# Reshaping a minibinder against hemerythrin

The target was a hemerythrin from Comamonadaceae, a member of a family known for binding oxygen at a pair of iron atoms. The site lay along its helices, on a surface mixing charged, polar and hydrophobic side chains.

Target sequence: MSIEWNESYKIGQAEIDQQHQHLFALTRALLEETDETRMRSLIMLLYKHTREHFELEEHLMRQLNFPDLHAHVHDHSHLLGKLNAISKEMGQGVFNKPALEQLMGDWTLRHILQDDAALAAFMR

The binder was a 93-residue helical minibinder, starting from this sequence: MSEEEEEEARRENFRNFLEFFMEYMRNEIKRLLAKAASGSGDESSAFKAKARAVYDEWKADFKELLDGDGSDSEYAEELEAFLEEMQRLLDSA

Modelled complex:
């Protein structure tokens, strides 16, 4: 699975696209990092920015009465739960890189390209 | 699923994340202080200094984690108590 940002992942909303790019960059930095202290700081930043990103999307969906809001909130909570599981393993001394790669791959294919694209289309 | 249930799940996710890293910080500081206790002279001093640096770095990380959202203020009291506990560990070594 690739954690490379691709311009084809853009959905046409500048702030959302920028946040998506930032999340990919943080994920890559974490996957490439070898210093345990940096790894902990990076996963805290990844969690913070992921949570902030999802909160922005949900806020927009509520303002717009987006019909699939609850499906998005459910998916967002599921993704944060997976990130928590990776964080818990890291706290036990195990960095599960395959799980993080899987999480970002699934997020790209399902969340960005399907769900967030639908939000962007609704906003046009 | 109700909005109330969705909000509670999100709060639980954040609380779990915060608790994981508070426990991780506690274990890391205890690990470094144990190395300081088993070392001598300059080695012991170096491990104590590293434990203090870890505390300072994580304290800044926690404060940044909470600054981005007003709702995160509900965890500020718990975080402050935890940081005081860590400070006491460092001071007692």
């Amino acid at each position: 699975m690739s954690i490379e940002w691709n311009e084809s992942y853009k959905i046409g909303q500048a702030e959302i696209d920028q946040q998506h790019q930032h999340l990919f960059a943080l994920t890559r930095a974490l996957l490439e990092e070898t210093d345990e202290t940096r790894m902990r700081s990076l996963i805290m930043l990844l969690y913070k920015h992921t949570r902030e990103h999802f909160e922005l999307e949900e806020h927009l969906m509520r303002q717009l009465n987006f019909p699939d809001l609850h499906a998005h909130v459910h998916d967002h909570s599921h993704l944060l739960g997976k990130l928590n599981a990776i964080s818990k393993e890291m706290g036990q001394g195990v960095f599960n890189k395959p799980a993080l790669e899987q999480l970002m791959g699934d997020w790209t294919l399902r969340h960005i390209l399907q769900d967030d694209a639908a939000l962007a289309a609704f906003m046009r | 699923m109700s909005e109330e249930e969705e909000e509670e799940a999100r709060r639980e996710n954040f609380r779990n994340f915060l608790e994981f890293f508070m426990e991780y910080m506690r274990n890391e500081i205890k690990r470094l202080l144990a190395k300081a206790a088993s070392g001598s002279g300059d080695e012991s001093s170096a491990f104590k200094a590293k434990a203090r640096a870890v505390y300072d770095e994580w304290k800044a990380d926690f404060k940044e984690l909470l600054d981005g959202d007003g709702s995160d203020s509900e965890y500020a009291e718990e975080l402050e108590a935890f940081l005081e506990e860590m400070q006491r560990l460092l001071d007692s070594a």

All structures here were predicted by computer, and all outcomes were calculated from their interfaces, not measured. Each variant was made from the current lead, initially the starting design, and compared with it. Substitutions always refer to the binder.

## Arginine in place of Ala53

The first variant put arginine in place of Ala53, a second-helix residue with no lasting target contact. Predicted affinity was essentially unchanged, and the substitution was not kept. Arginine found no partner either, which probably explains its indifference.

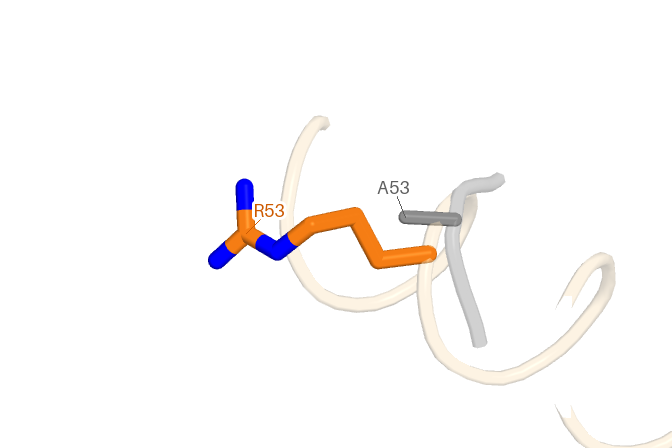
Arginine in place of Ala53, with the old side chain gray and the new one orange; target residues, blue in these close-ups, are too distant to appear. These views use one predicted model apiece and draw its polar contacts as dashes; a bond that most other predictions lack is treated as absent in the text.

## Tryptophan in place of Phe62

Phe62, on the second helix, rested against the target's Met44. With tryptophan there, computed binding went down sharply. The complex could not be modelled reliably; perhaps the larger ring did not fit.

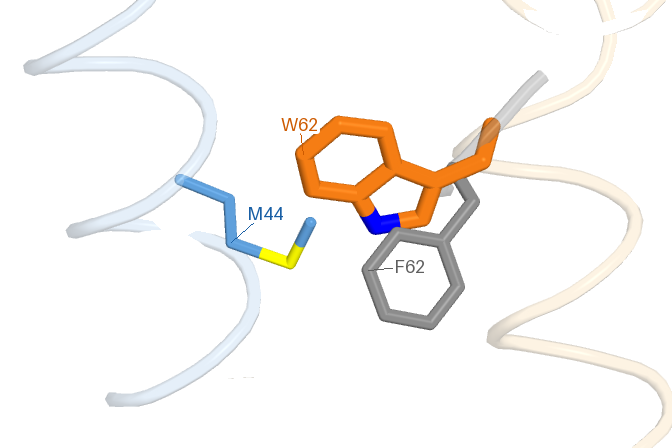
Tryptophan in place of Phe62, overlaid on the earlier pose beside the target's Met44.

## Glutamate in place of Arg10

On the first helix, Arg10 formed a salt bridge with the target's Glu58, hydrogen-bonded to its Ser77 and touched its Leu80. The predicted effect of glutamate was strongly negative. No dependable pose emerged, but reversing the charge probably turned attraction to Glu58 into repulsion.

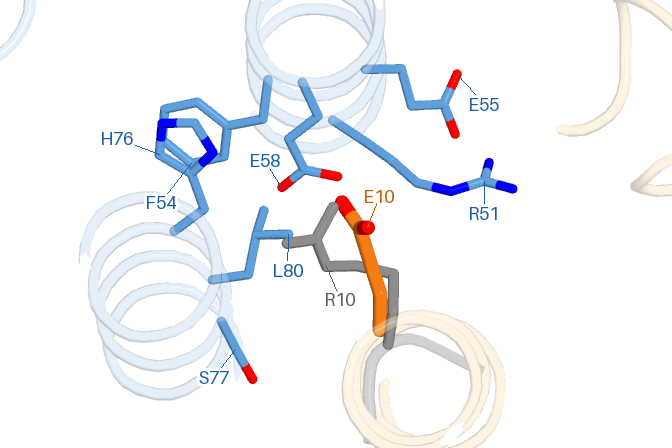
Glutamate in place of Arg10, with target residues including Glu58, Ser77 and Leu80.

## Glutamine in place of Asn13

Asn13, a turn further along, made hydrogen bonds involving backbone atoms with the target's Tyr47, Ser77 and Asn84. Glutamine left computed binding about level and was not adopted. The longer amide kept the Ser77 and Asn84 bonds and leaned on the target's Leu80, which may have offset the loss of Tyr47 bonds from this position and from the binder's Phe14.

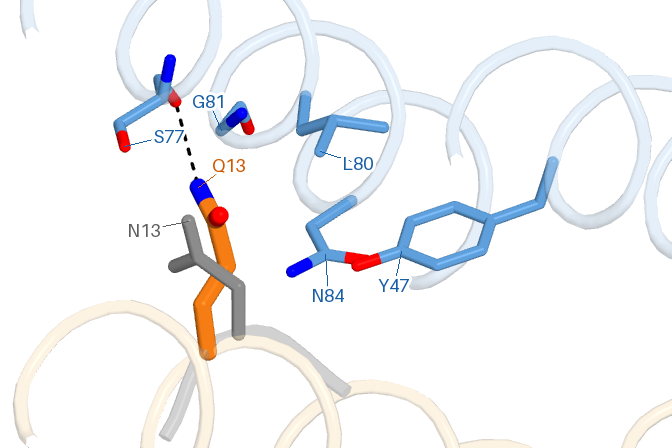
Glutamine in place of Asn13, near the target's Tyr47, Ser77, Leu80 and Asn84.

## Leucine in place of Asn13, tryptophan in place of Phe14

This variant paired leucine at the hydrogen-bonding position 13 with tryptophan in place of Phe14, whose ring lay against the target's Tyr47 and Arg51. Predicted affinity fell steeply, and the binder's placement became uncertain. Losing the amide, enlarging the ring or both could have been responsible.

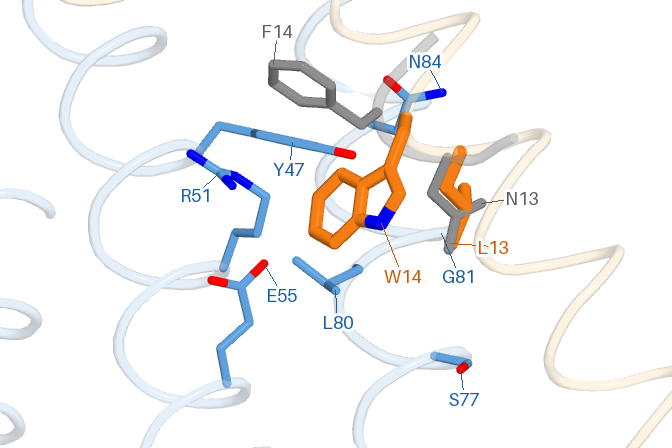
Leucine in place of Asn13 and tryptophan in place of Phe14, near the target's Tyr47, Arg51 and Asn84.

## Isoleucine in place of Glu6, leucine in place of Phe14

Glu6, early in the first helix, hydrogen-bonded to the target's His70 and touched its Val73. It became isoleucine, while leucine replaced Phe14 beside the target's Tyr47 and Arg51. The pair was expected to hurt. Isoleucine held only Val73, leucine merely grazed the ring's former partners, and the binder's Asp72 lost its salt bridge to Arg51. Any of these losses might have contributed.

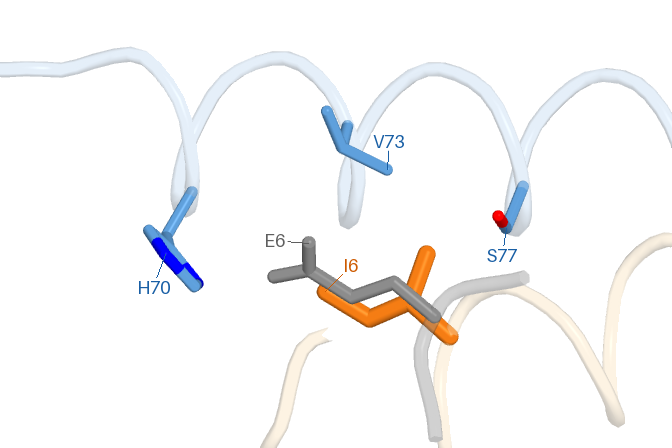
Isoleucine in place of Glu6, near the target's His70, Val73 and Ser77.

## Isoleucine in place of Phe17, serine in place of Asp69

Phe17, midway along the first helix, nestled among the target's Met44, Tyr47, Asn84 and Ser87, while Asp69, in a binder loop, sat near the target's like-charged Glu55. With isoleucine and serine respectively, computed binding dropped a long way. No trustworthy pose remained. Lost ring packing seemed the likelier cause, although neither substitution was tried alone.

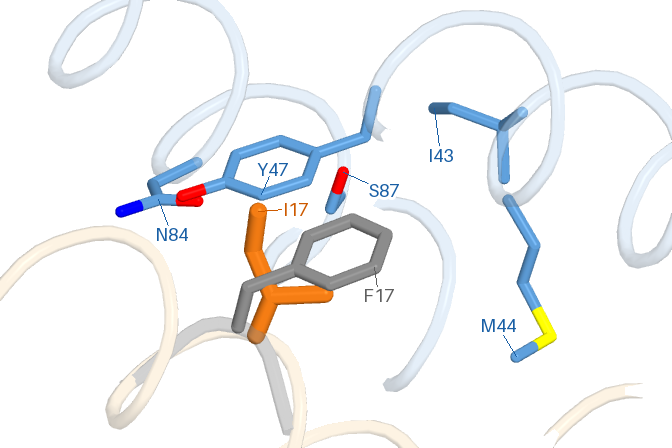
Isoleucine in place of Phe17, overlaid on the earlier pose near the target's Met44, Tyr47, Asn84 and Ser87.

## Histidine in place of Glu6, tryptophan in place of Phe17

Histidine replaced Glu6, the partner of the target's His70, and tryptophan replaced Phe17, next to the target's Met44 and Tyr47. The predicted effect was heavily negative, with no convincing arrangement of the complex. The space at position 17 may suit phenylalanine specifically, but histidine could also have been to blame.

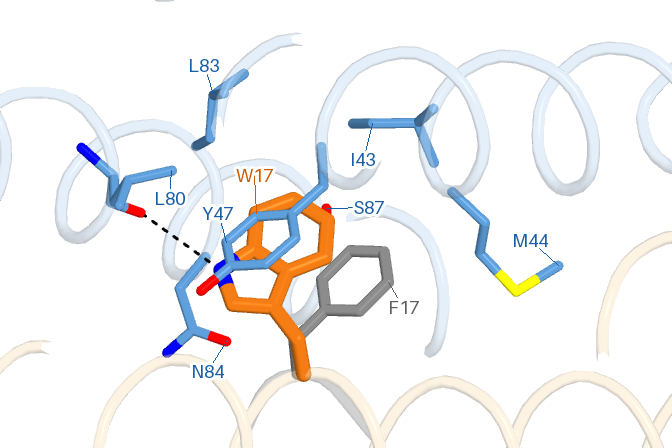
Tryptophan in place of Phe17, among target residues including Met44, Tyr47, Asn84 and Ser87.

## Glutamine in place of Trp58, tyrosine in place of Asp61

On the second helix, Trp58 covered the target's Arg40 and Met44, while Asp61 hydrogen-bonded to its Ser41 and also touched Met44. Glutamine and tyrosine in their places were expected to hurt badly. The modelled docking was unreliable; removing one ring and adding another nearby may have spoiled the fit around Met44.

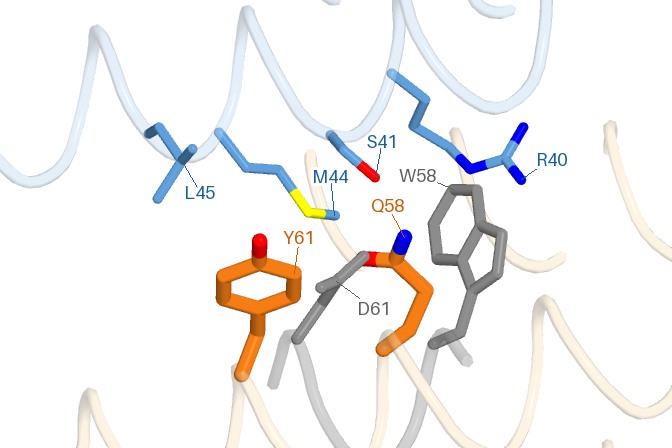
Glutamine in place of Trp58 and tyrosine in place of Asp61, near the target's Arg40, Ser41 and Met44.

## Valine in place of Phe20, tyrosine in place of Phe21

In the first helix, Phe20 touched the target's Asn84 and Lys88, and Phe21 met its Arg40, Ile43, Met44 and Ser87. With valine at 20 and tyrosine at 21, predicted affinity fell. Valine reached Ser87 and Lys88, but tyrosine retained only Met44. Reduced packing probably outweighed gains elsewhere, including a salt bridge from the binder's Glu28 to Arg40.

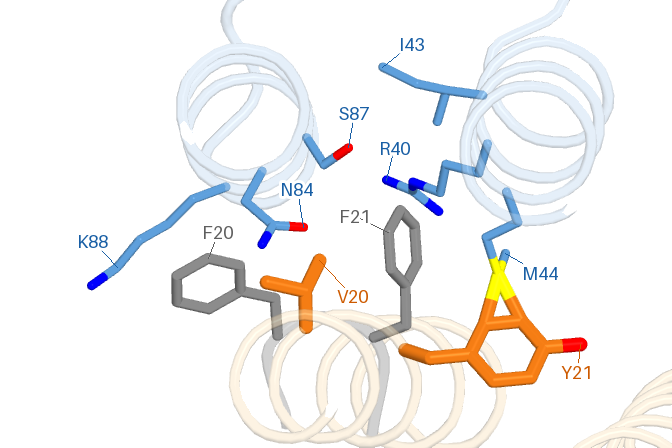
Valine in place of Phe20 and tyrosine in place of Phe21, near the target's Arg40, Met44, Ser87 and Lys88.

## Threonine in place of Glu6 and of Asp72

Threonine replaced both Glu6, bonded to the target's His70, and the loop residue Asp72, salt-bridged to the target's Arg51. Computed binding went down markedly. Thr6 touched only the target's Val73 and Thr72 had no stable partner, so losing both polar links was a plausible cause.

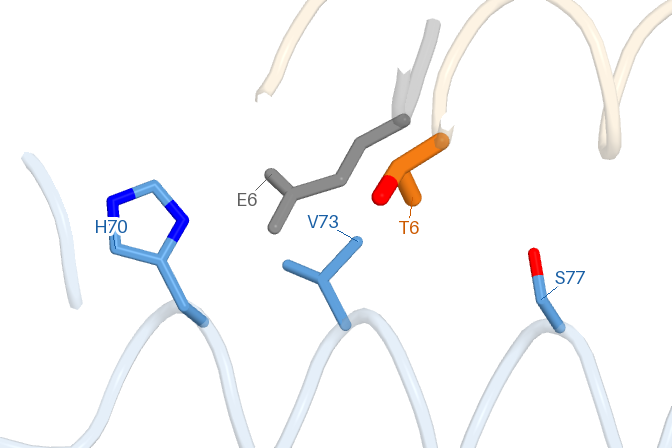
Threonine in place of Glu6, near the target's His70, Val73 and Ser77.

## Serine in place of Tyr24

Tyr24, on the first helix, hydrogen-bonded to the target's Glu36 and lay against its Arg40 and Gly91. With serine there, predicted affinity rose, and this variant became the current lead. The contacts did not explain why: serine made no persistent ones, and the binder's Phe14 and Phe21 lost interactions too. The bulky ring may have hindered the helix from settling.

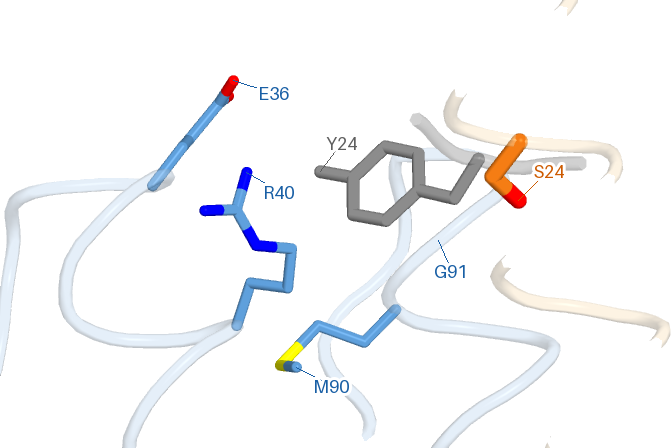
Serine in place of Tyr24, near the target's Glu36, Arg40 and Gly91.

## Glutamine in place of Met1, asparagine in place of Phe20

In the current lead, Met1 at the binder's tip brushed the target's His70, and Phe20 rested on its Lys88 and Gly91. The predicted effect of glutamine and asparagine in their places was negative. Gln1 made no steady contact, while Asn20 bonded to the backbone of the target's Asn84. The pose shifted and the binder's Arg10 lost hydrogen bonds, hinting that the ring had helped position the helix.

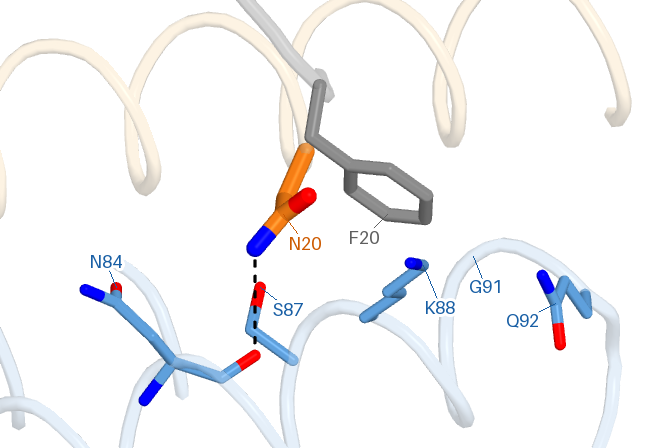
Asparagine in place of Phe20, with target residues including Asn84, Ser87, Lys88 and Gly91.

## Leucine in place of Phe21, alanine in place of Met25

Leucine replaced Phe21, which touched the target's Arg40, Met44 and Ser87, and alanine replaced Met25, then without a regular target contact. Predicted affinity fell substantially. Like tyrosine earlier, leucine held only Met44, suggesting that phenylalanine fitted best, though the alanine may have shared the cost.

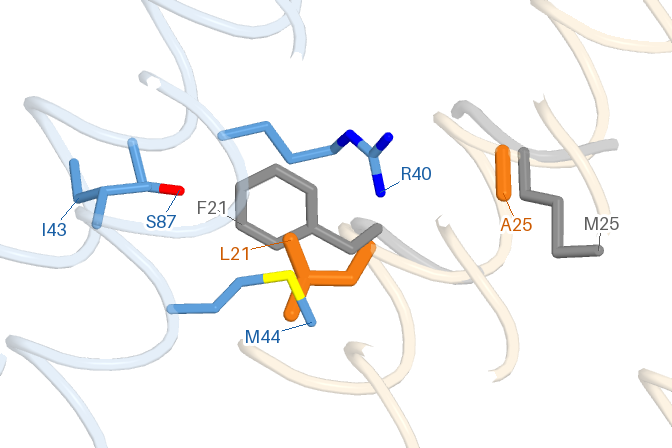
Leucine in place of Phe21 and alanine in place of Met25, near the target's Arg40, Met44 and Ser87.

## Glutamine in place of Glu28, threonine in place of Val54

Neither Glu28 on the first helix nor Val54 on the second touched the target consistently. With glutamine and threonine respectively, computed binding went up, making this the current lead, with Ser24 retained. Gln28 lay against the target's Glu36 and hydrogen-bonded to its Thr37 and Arg40, while Thr54 only skimmed those last two. The binder's Ser24 now bonded to Arg40 as well. A neutral amide may sit beside Glu36 more easily than another acid, but the substitutions were not separated.

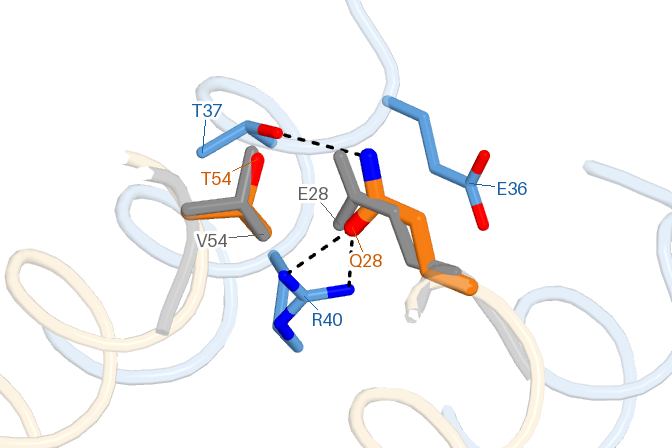
Glutamine in place of Glu28 and threonine in place of Val54, superimposed near the target's Glu36, Thr37 and Arg40.

## Alanine in place of Met25

By now Met25 rested against the target's Arg40. Alanine in its place was expected to hurt. It made no lasting contact, and Ser24's hydrogen bond to Arg40 disappeared, so methionine may have helped hold that arginine in position.

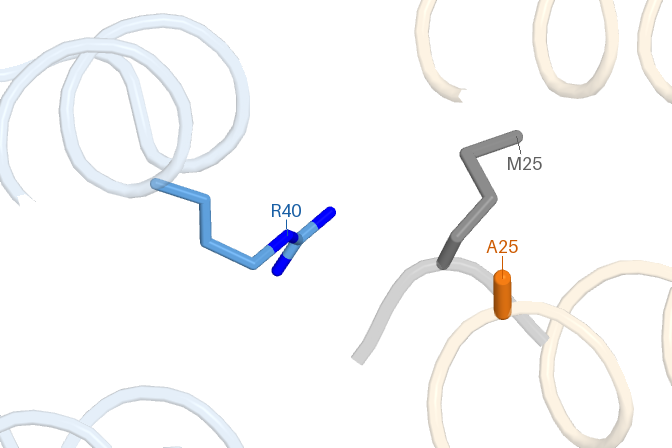
Alanine in place of Met25, beside the target's Arg40.

## The final design and the target's preferences

The best design carried serine in place of Tyr24, glutamine in place of Glu28 and threonine in place of Val54. Its predicted binding was far better than the starting design's, and its interface was modelled with confidence.

Final sequence: MSEEEEEEARRENFRNFLEFFMESMRNQIKRLLAKAASGSGDESSAFKAKARATYDEWKADFKELLDGDGSDSEYAEELEAFLEEMQRLLDSA

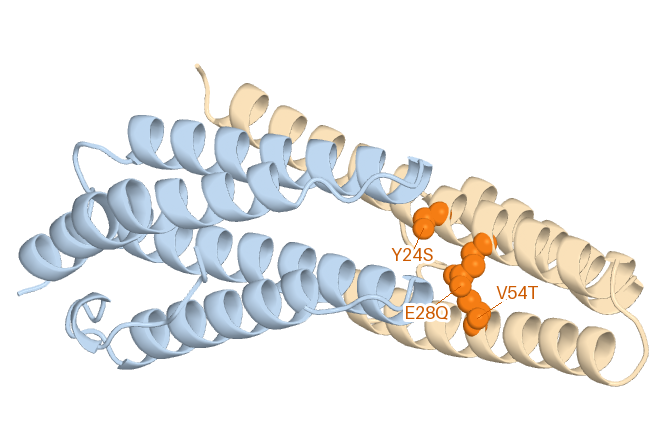
The final complex, with the target pale blue, the binder pale orange and side chains that differ from the start as orange spheres.

The predictions favored a first helix carrying most of the interface. At one end, Glu6 met the target's His70, positively charged Arg10 paired with its Glu58, and an amide at 13 bonded near its Asn84. In the middle, phenylalanines at 14, 17, 20 and 21 covered the target's Tyr47, Met44 and Ser87, although their replacements were tested only in pairs. Around the target's Arg40, the preferred combination was small Ser24, long hydrophobic Met25 and neutral, polar Gln28, which arrived with Thr54. On the second helix, the predictions supported keeping Phe62 and, less certainly, Trp58 and Asp61.

The changes they disfavored were a negative charge at 10, tryptophan at 62, a return to tyrosine at 24, trimming Met25, and combinations that replaced Glu6 or the first helix's interface phenylalanines.